# Nanobody mutations against a bacterial acyl carrier protein

The nanobody covers a mostly helical surface of a bacterial acyl carrier protein, where leucine, valine and threonine side chains lie beside a run of acidic residues and neighbouring loops.

Target sequence: MNAKTPPPTDEELLQGIAEVARQHLDFDGELTMDTPLIEAMKLDSLRLLTLVVELEDRFLVCLEEGDEDGVETVGDLVAVLRSRLA

Starting nanobody: QVQLVESGGGLVQPGGRLRLSCAASGFTFDIALLQWYRQSPGTERELVAAIAARRGRSDYGDSVKGRFTISRDNAKTTVYLEMNSLKPEDTATYYCSASVRGVKYWGRGTQVTVSS

The two are predicted to dock like this:
């Protein structure tokens, strides 16, 4: 974790999620904070693992097993990422 | 230069088993997300297995879950796919893939044919 840079904004986290989804899940739709994650990205457990690992790499965070529980929207995922950036 | 070289494919009868290997070089293997994909002619490429660098988290597509096992050997910079209970539907070219720092690399593929 590099403490010299300010944490990403919600918009930056949203953009990062969109880029990962485009590059690794072939998702090219629009994302908003209210977007239902599983339906929009057609996530099964394997695609979710891929998304999580790529986001960890992009944002230099560690997500714990179970962090994705209760995540329904893109905004919920943003909140989880933010909670691990501190 | 990044290289991913698959081997171990071949012709096998239904119910048989194969072990694929993917020897890797030219990138930091220990931090890579490693994946196996497959593709049959006329179909979209299918992600069948993935194994993360951290904590060895792995998962599988529903069509292969319980039959395939992905593993990695960081000392040999090699990722494996152990395929059991093979079915004609598993016939495909199998590709290994590595994702490192947001960049995805692909091997050339190895053919697996399940036929009597």

Residues are numbered sequentially along each chain, without an antibody numbering scheme. At the start, the binder's Leu33 rests on the target's Thr50, Val53 and Glu54. CDR2 reaches the target's Ser45, Leu46, Leu49 and Glu56, while CDR3 hydrogen-bonds to its Glu54 and Asp57.

All structures here are modelled, and the effects on binding are estimates that no experiment has tested. Each candidate mutates the reference, meaning the best nanobody so far, and is compared with it.

## Leu34Asn

Leu34Asn, in CDR1, is predicted to improve binding. Neither side chain makes steady contact with the target. Nearby, the binder's Ala32 comes to rest on the target's Asp57, while the binder's Arg54 loses contact with the target's Cys62 and the backbone of its Leu63. An indirect adjustment of the loops is possible, but the contacts do not explain the gain. Asn34 enters the reference.

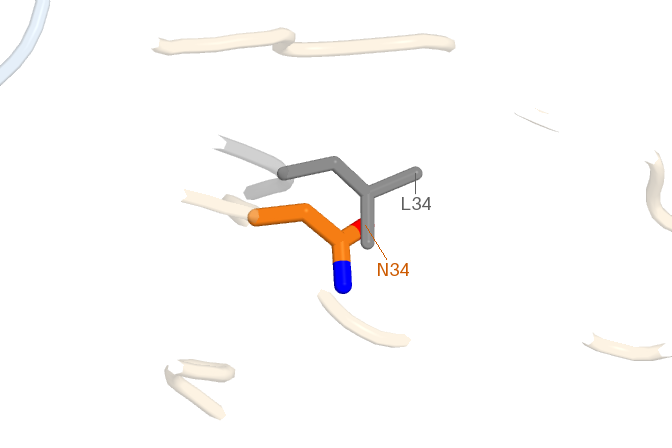
Leu34Asn has no target residue close enough to draw; close-ups show the old side chain in gray, the new one in orange and target residues in blue. Each close-up shows one of several predicted models, with close polar atoms joined by dashes; some don't hold up in repeat predictions, and the text doesn't count them.

## Ser58Glu

With Ser58Glu in CDR2, predicted binding is essentially unchanged. Serine only grazes the target's Leu49, and glutamate does the same, so the added charge probably has little to act on. The reference keeps Ser58.

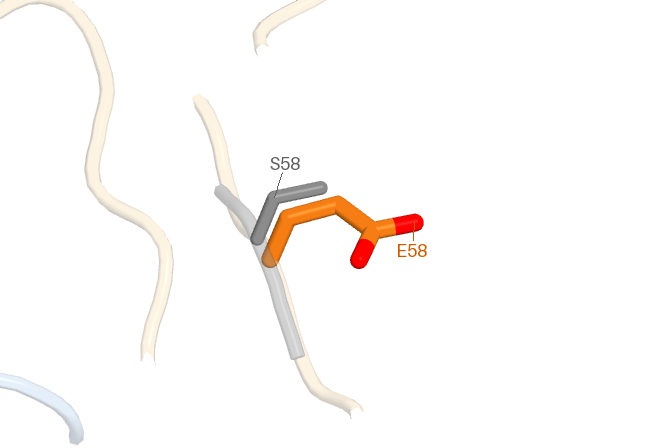
Ser58Glu, with no target residue near enough to be drawn.

## Leu33Ile and Asp59Glu

Leu33Ile with Asp59Glu scores about level with the reference. In CDR1, isoleucine retains leucine's contact with the target's Val53 but lets go of Thr50 and Glu54. In CDR2, the longer Glu59 preserves the hydrogen bond to the target's Ser45 and the packing on Ser45 and Leu46, and also reaches Leu49. The binder's Asp62 now lies near the target's like-charged Asp44. Small gains and losses may cancel, and neither mutation is kept.

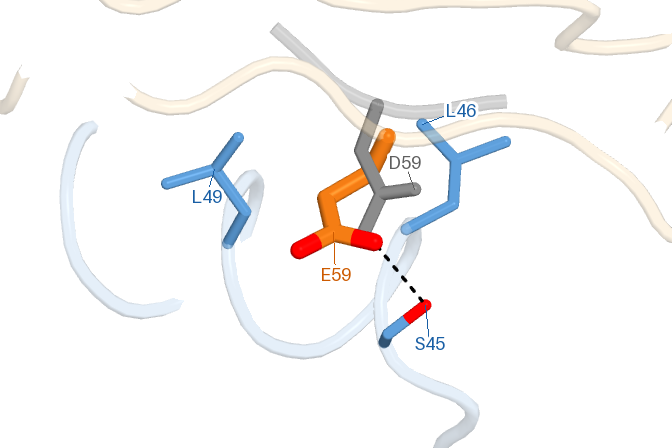
Asp59Glu beside the target's Ser45, Leu46 and Leu49.

## Ser99Ala and Lys104Glu

The predicted effect of Ser99Ala with Lys104Glu, both in CDR3, is negative. Alanine lacks the hydroxyl that bonds to the target's Glu54. Glu104 still lies against the target's His24, but loses lysine's hydrogen bond to it and brings a negative charge near Glu54. The binder's Glu44 also ends up close to the target's Asp26. Lost bonds and charge repulsion are both plausible costs, though the mutations cannot be weighed separately. Both are dropped.

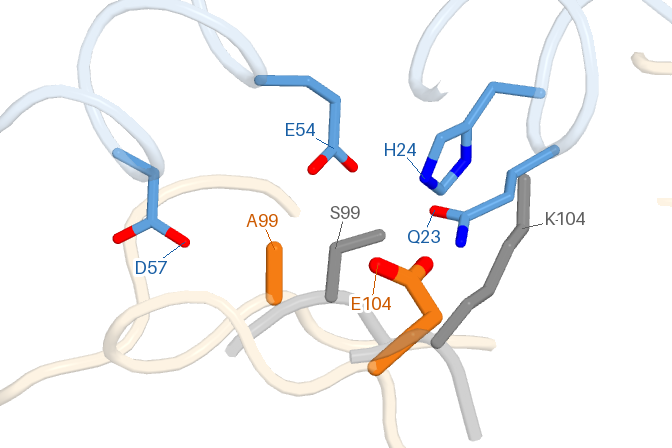
Ser99Ala and Lys104Glu with the target's Gln23, His24, Glu54 and Asp57.

## Ala50Phe

Ala50Phe, in CDR2, scores far below the reference. Alanine makes only glancing contact with the target's Leu46, and with phenylalanine the model finds no reliable way to seat the nanobody. The ring may be too bulky for the interface as it is arranged in this reference, which stays as it is.

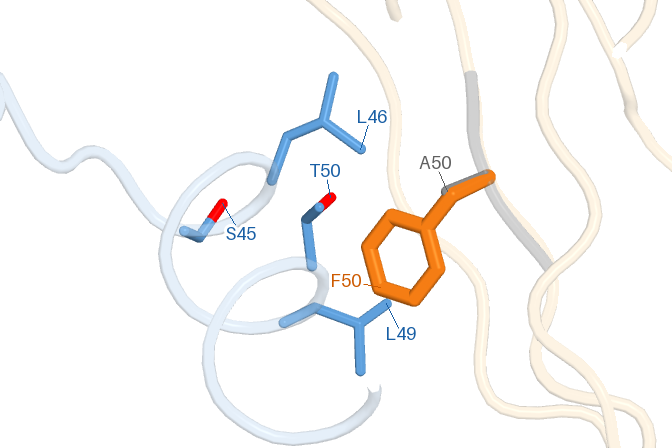
Ala50Phe, overlaid on the earlier design's pose, with the target's Ser45, Leu46, Leu49 and Thr50.

## Leu33Asn and Val100Ile

The candidate carrying Leu33Asn and Val100Ile is more likely to bind, by the model. Asn33 gives up leucine's packing on the target's Thr50 and Val53, but stays against Glu54 and hydrogen-bonds to it, as suits an amide facing a carboxylate. In CDR3, Ile100 merely brushes the target's Asp57, as valine does.

The surroundings adjust too. The binder's Gln35 moves its hydrogen bond from the target's Thr50 to Glu54, and the binder's Leu47 and Ala52 settle on the target's Thr50 and Val53, respectively. The binder's Ala32 leaves the target's Asp57, and its Arg55 loses a bond to the target's Leu63 backbone. The contacts point toward Asn33 as the source of the gain, but neither mutation is tested alone. Both join the reference.

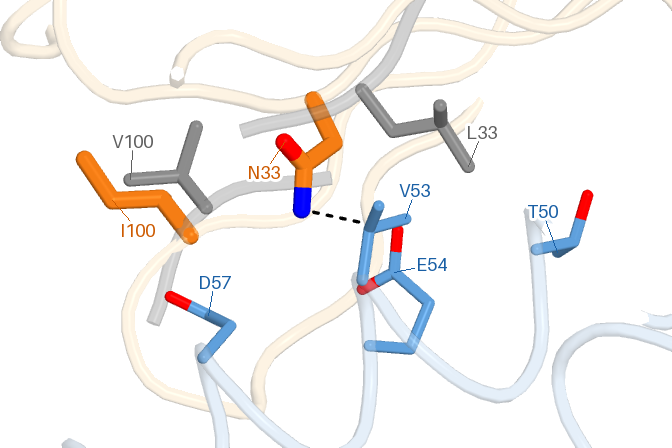
Leu33Asn and Val100Ile with the target's Thr50, Val53, Glu54 and Asp57.

## Ala50Phe and Gly102Glu

Predicted binding is improved by Ala50Phe together with Gly102Glu. Where alanine skims the target's Leu46, Leu49 and Thr50, the ring lies across Leu49, Thr50, Val53 and Glu54. In CDR3, the backbone hydrogen bond from position 102 switches from the target's Asp57 to Gln23. The binder's Arg101 also loses its backbone bond to the target's Asp57, which gains Asn33 as a partner.

The same phenylalanine scores far below the reference when Leu33 is present. Replacing that leucine may have freed room over the target's Thr50 and Val53, although positions 100 and 102 also differ. Phe50 and Glu102 are carried forward.

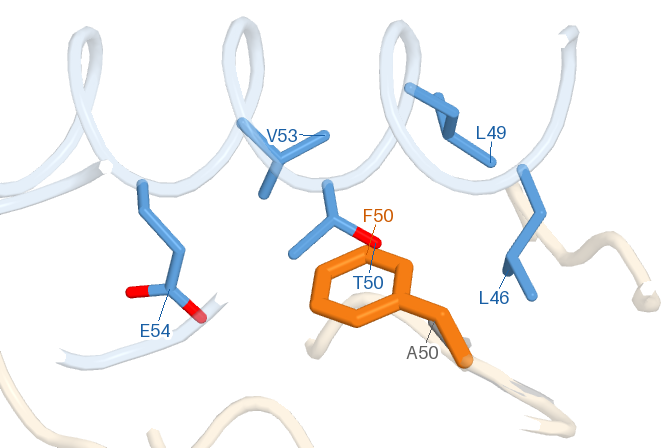
Ala50Phe against the target's Leu46, Leu49, Thr50, Val53 and Glu54.

## Asn33Pro and Phe50Val

Asn33Pro with Phe50Val is predicted to impair binding severely. Proline has no hydrogen-bond donor, and the bonds from position 33 to the target's Glu54 and Asp57 disappear. Valine touches the target's Leu46, Leu49 and Val53 but misses Thr50 and Glu54. The nanobody shifts, and its framework residues Tyr37 and Arg45 lose their bonds to the target's His24 backbone and Asp26, respectively. Either mutation could drive this, and neither is kept.

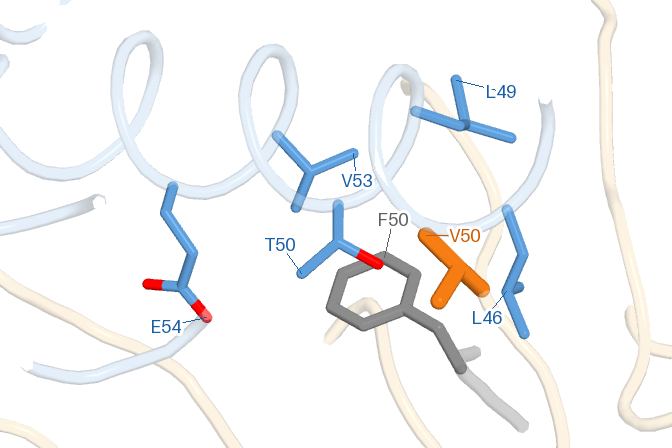
Phe50Val with the target's Leu46, Leu49, Thr50, Val53 and Glu54.

## Phe50Ala

Reverting Phe50Ala on its own reduces predicted binding. The ring's broad packing gives way to slight contact with the target's Leu46 and Thr50. The binder's Arg101 regains its backbone bond to the target's Asp57, while Asn33 loses its bond to that residue. This single change shows that phenylalanine contributes in the current setting, probably by covering nonpolar surface that a methyl group cannot reach. Phe50 stays.

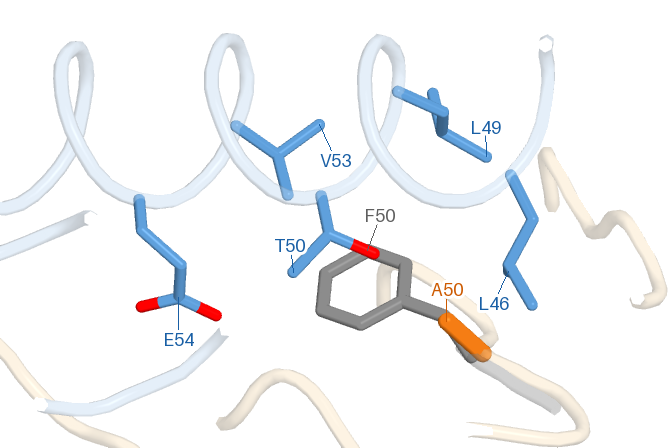
Phe50Ala with the target's Leu46, Leu49, Thr50, Val53 and Glu54.

## Phe50Lys

Phe50Lys has a strongly negative predicted effect. The ring's packing from the target's Leu49 to Glu54 is replaced by no dependable binding arrangement at all. Although the target's Glu54 is close, a flexible, charged side chain is probably a poor match for the largely nonpolar patch beside it. The mutation is discarded.

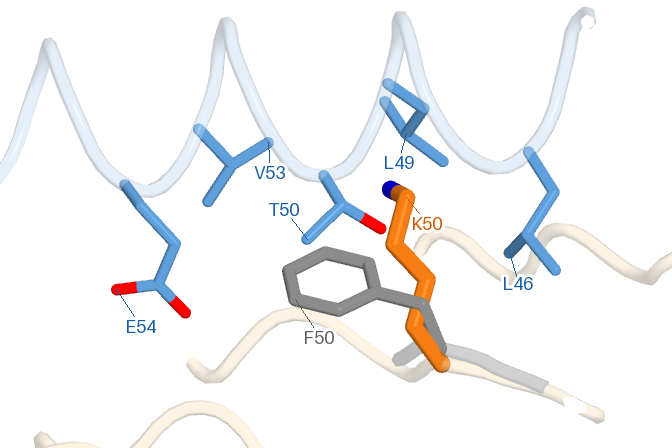
Phe50Lys, overlaid on the earlier design's pose, with the target's Leu46, Leu49, Thr50, Val53 and Glu54.

## Ser99Arg

Ser99Arg makes the nanobody much less likely to bind, by the model. Serine hydrogen-bonds to the target's Glu54, and arginine could in principle form a salt bridge there, yet no convincing complex emerges. A likely reason is lack of room, since the binder's Asn33, Gln35 and Phe50 gather around the same glutamate. Ser99 remains.

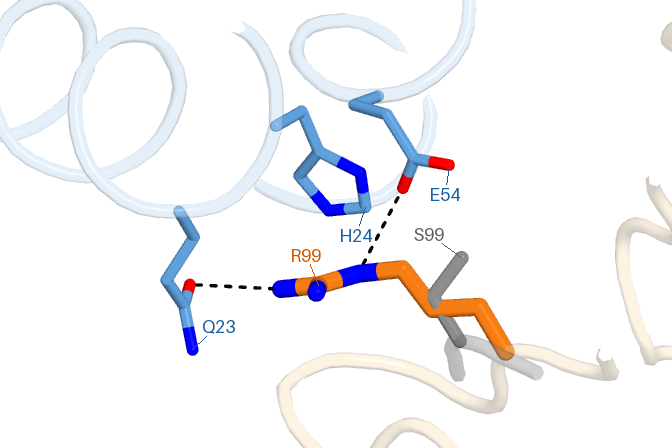
Ser99Arg near the target's Gln23, His24 and Glu54.

## Gln35Thr and Ala52Ser

Gln35Thr with Ala52Ser leaves predicted binding about the same. In CDR1, the shorter threonine loses glutamine's hydrogen bond to the target's Glu54. In CDR2, serine sits on the target's Val53 just as alanine does. New packing of the binder's Leu47 on the target's Leu25, and of Glu102 on the target's Arg58, may compensate. The Gln35 bond appears dispensable in this combination, but the reference is unchanged.

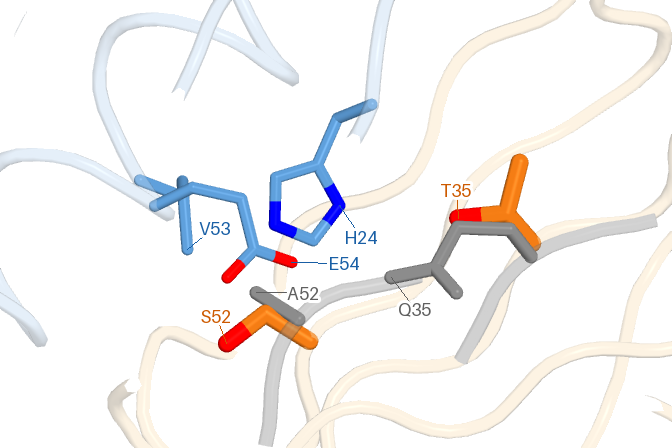
Gln35Thr and Ala52Ser with the target's His24, Val53 and Glu54.

## Asn33Leu and Arg55Leu

Asn33Leu with Arg55Leu scores far below the reference. Leucines can supply neither Asn33's hydrogen bonds to the target's Glu54 and Asp57 nor the CDR2 salt bridge from Arg55 to the target's Glu56, and the model cannot place the nanobody with confidence. This candidate again pairs Leu33 with Phe50, which fits the idea that they compete for space, but the loss of Arg55 could also be responsible. Neither mutation is adopted.

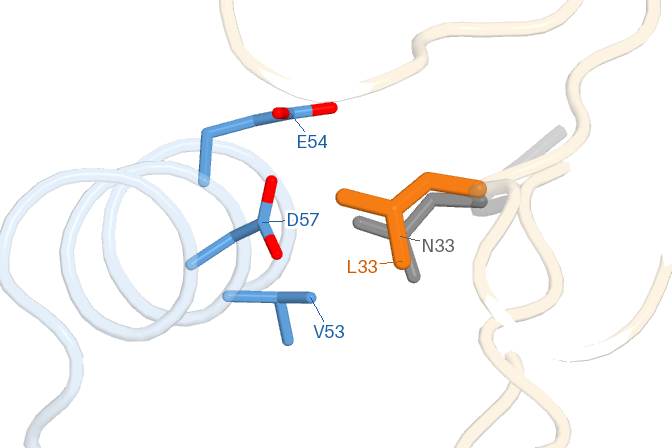
Asn33Leu beside the target's Val53, Glu54 and Asp57.

## Ser99Tyr and Lys104Thr

Predicted binding falls sharply with Ser99Tyr and Lys104Thr. Tyrosine leans on the target's His24 instead of bonding to Glu54. Threonine loses lysine's packing on the target's Gln23 and His24, along with the hydrogen bond to His24. The backbone bond from the binder's Glu102 to the target's Gln23 goes too. CDR3 seems to lose much of its polar hold, with the blame impossible to divide. Both mutations are left behind.

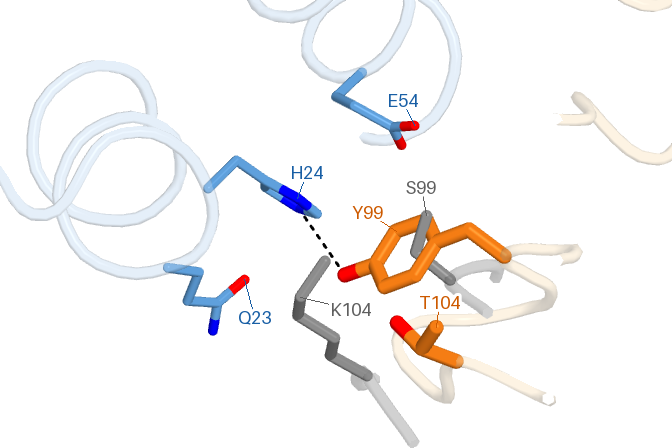
Ser99Tyr and Lys104Thr with the target's Gln23, His24 and Glu54.

## Phe50Pro and Ser99Gly

For Phe50Pro with Ser99Gly, the predicted effect is large and negative. Proline reaches only the target's Leu46 and Leu49, and glycine, with no hydroxyl for Glu54, just grazes Asp57. The nanobody shifts: its Asn33 and Gln35 both release the target's Glu54, and Asn33 bonds instead to the target's Glu56 and Val53 backbone. These new bonds apparently cannot make up for the disrupted network, and the reference stands.

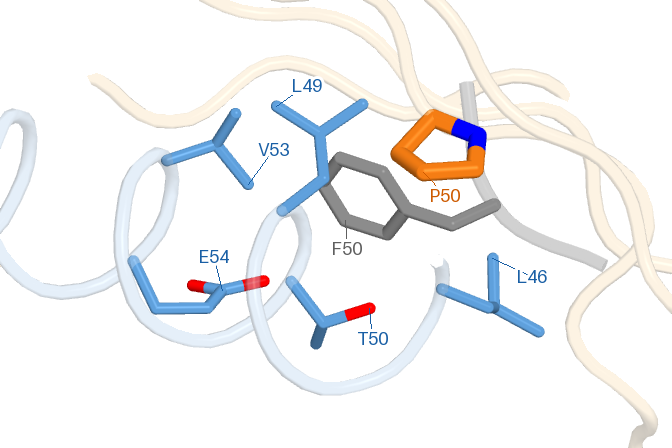
Phe50Pro with the target's Leu46, Leu49, Thr50, Val53 and Glu54.

## Asp59Met

Asp59Met is predicted to impair binding. Methionine keeps the packing on the target's Ser45 and Leu46 and adds Leu49, but aspartate's hydrogen bond to Ser45 is gone, as is one from the binder's framework Lys65. Glutamate, in the earlier neutral pair, makes the same packing contacts while keeping its bond. This suggests that hydrogen bonding matters more here than extra nonpolar contact. Asp59 is retained.

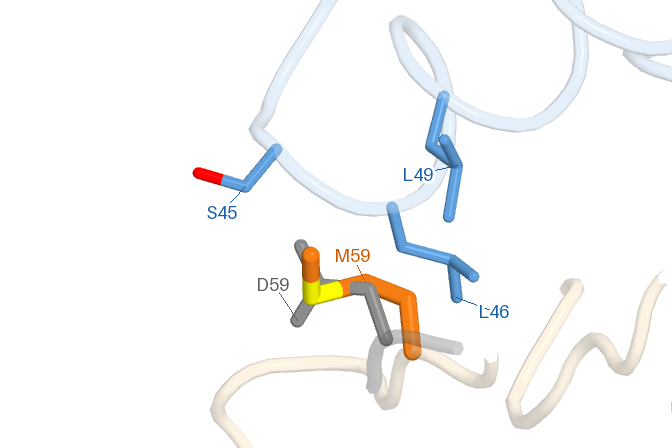
Asp59Met beside the target's Ser45, Leu46 and Leu49.

## Asn33Ala and Asp59Trp

With Asn33Ala and Asp59Trp, predicted binding is greatly reduced. Alanine cannot bond to the target's Glu54 and Asp57 as asparagine does, and tryptophan puts a large ring where a small carboxylate meets the target's Ser45. No trustworthy arrangement results, so any crowding is conjecture and the two effects cannot be separated. Neither mutation is kept.

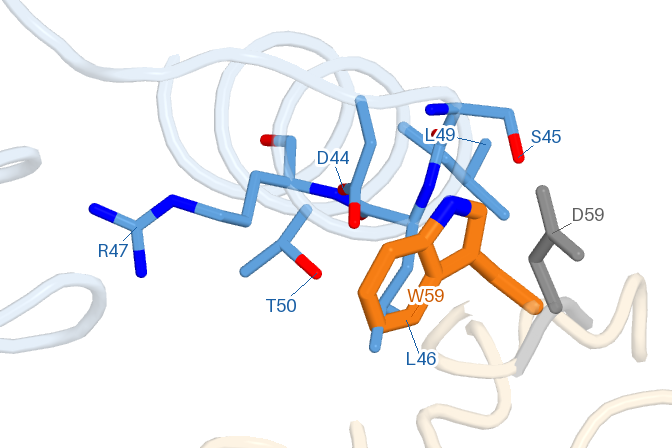
Asp59Trp, overlaid on the earlier design's pose, with the target's Asp44, Ser45, Leu46, Arg47, Leu49 and Thr50.

## The resulting nanobody

The best design overall carries Leu33Asn, Leu34Asn, Ala50Phe, Val100Ile and Gly102Glu. It scores far above the starting nanobody, and its modelled interface is confident.

Final sequence: QVQLVESGGGLVQPGGRLRLSCAASGFTFDIANNQWYRQSPGTERELVAFIAARRGRSDYGDSVKGRFTISRDNAKTTVYLEMNSLKPEDTATYYCSASIREVKYWGRGTQVTVSS

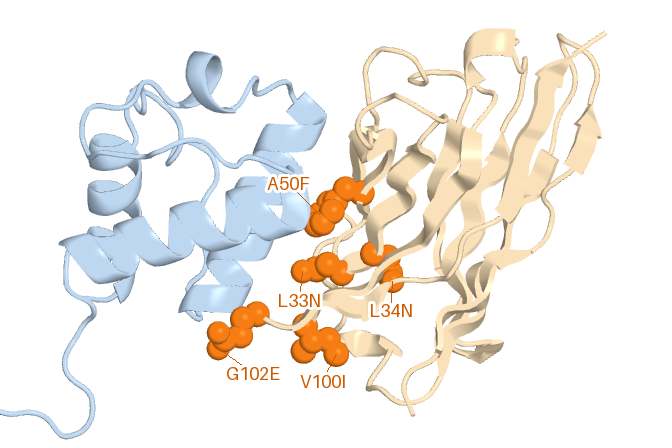
The whole complex, with the target in pale blue, the binder in pale orange and the side chains that differ from the start as orange spheres.

## What this target wants from a binder

The predictions favor a broad nonpolar side chain ringed by polar contacts. Phenylalanine at binder position 50 covers the target's Leu49, Thr50, Val53 and Glu54, with the binder's Leu47 and Ala52 packing alongside. It is favored in the company of Asn33, which bonds to the target's Glu54 and Asp57. A small hydroxyl at binder position 99 also serves Glu54, whereas the bond from Gln35 seems less important.

Around this centre, the predictions favor a carboxylate at binder position 59 for the target's Ser45, and lysine at 104 for its Gln23 and His24. The binder's Arg54, Arg55 and Arg57 pair with the target's Glu56, and its framework Tyr37 and Arg45 hold the target's His24 and Asp26, though none of these is tested alone. Asn34 helps without steady target contact, and the separate value of Ile100 and Glu102 is unresolved.

The clearest things to avoid, by the model, are alanine or lysine in place of Phe50, arginine at 99 and methionine at 59. Paired mutations also caution against valine or proline at 50, removing the amide at 33, replacing Lys104 and combining Leu33 with Phe50.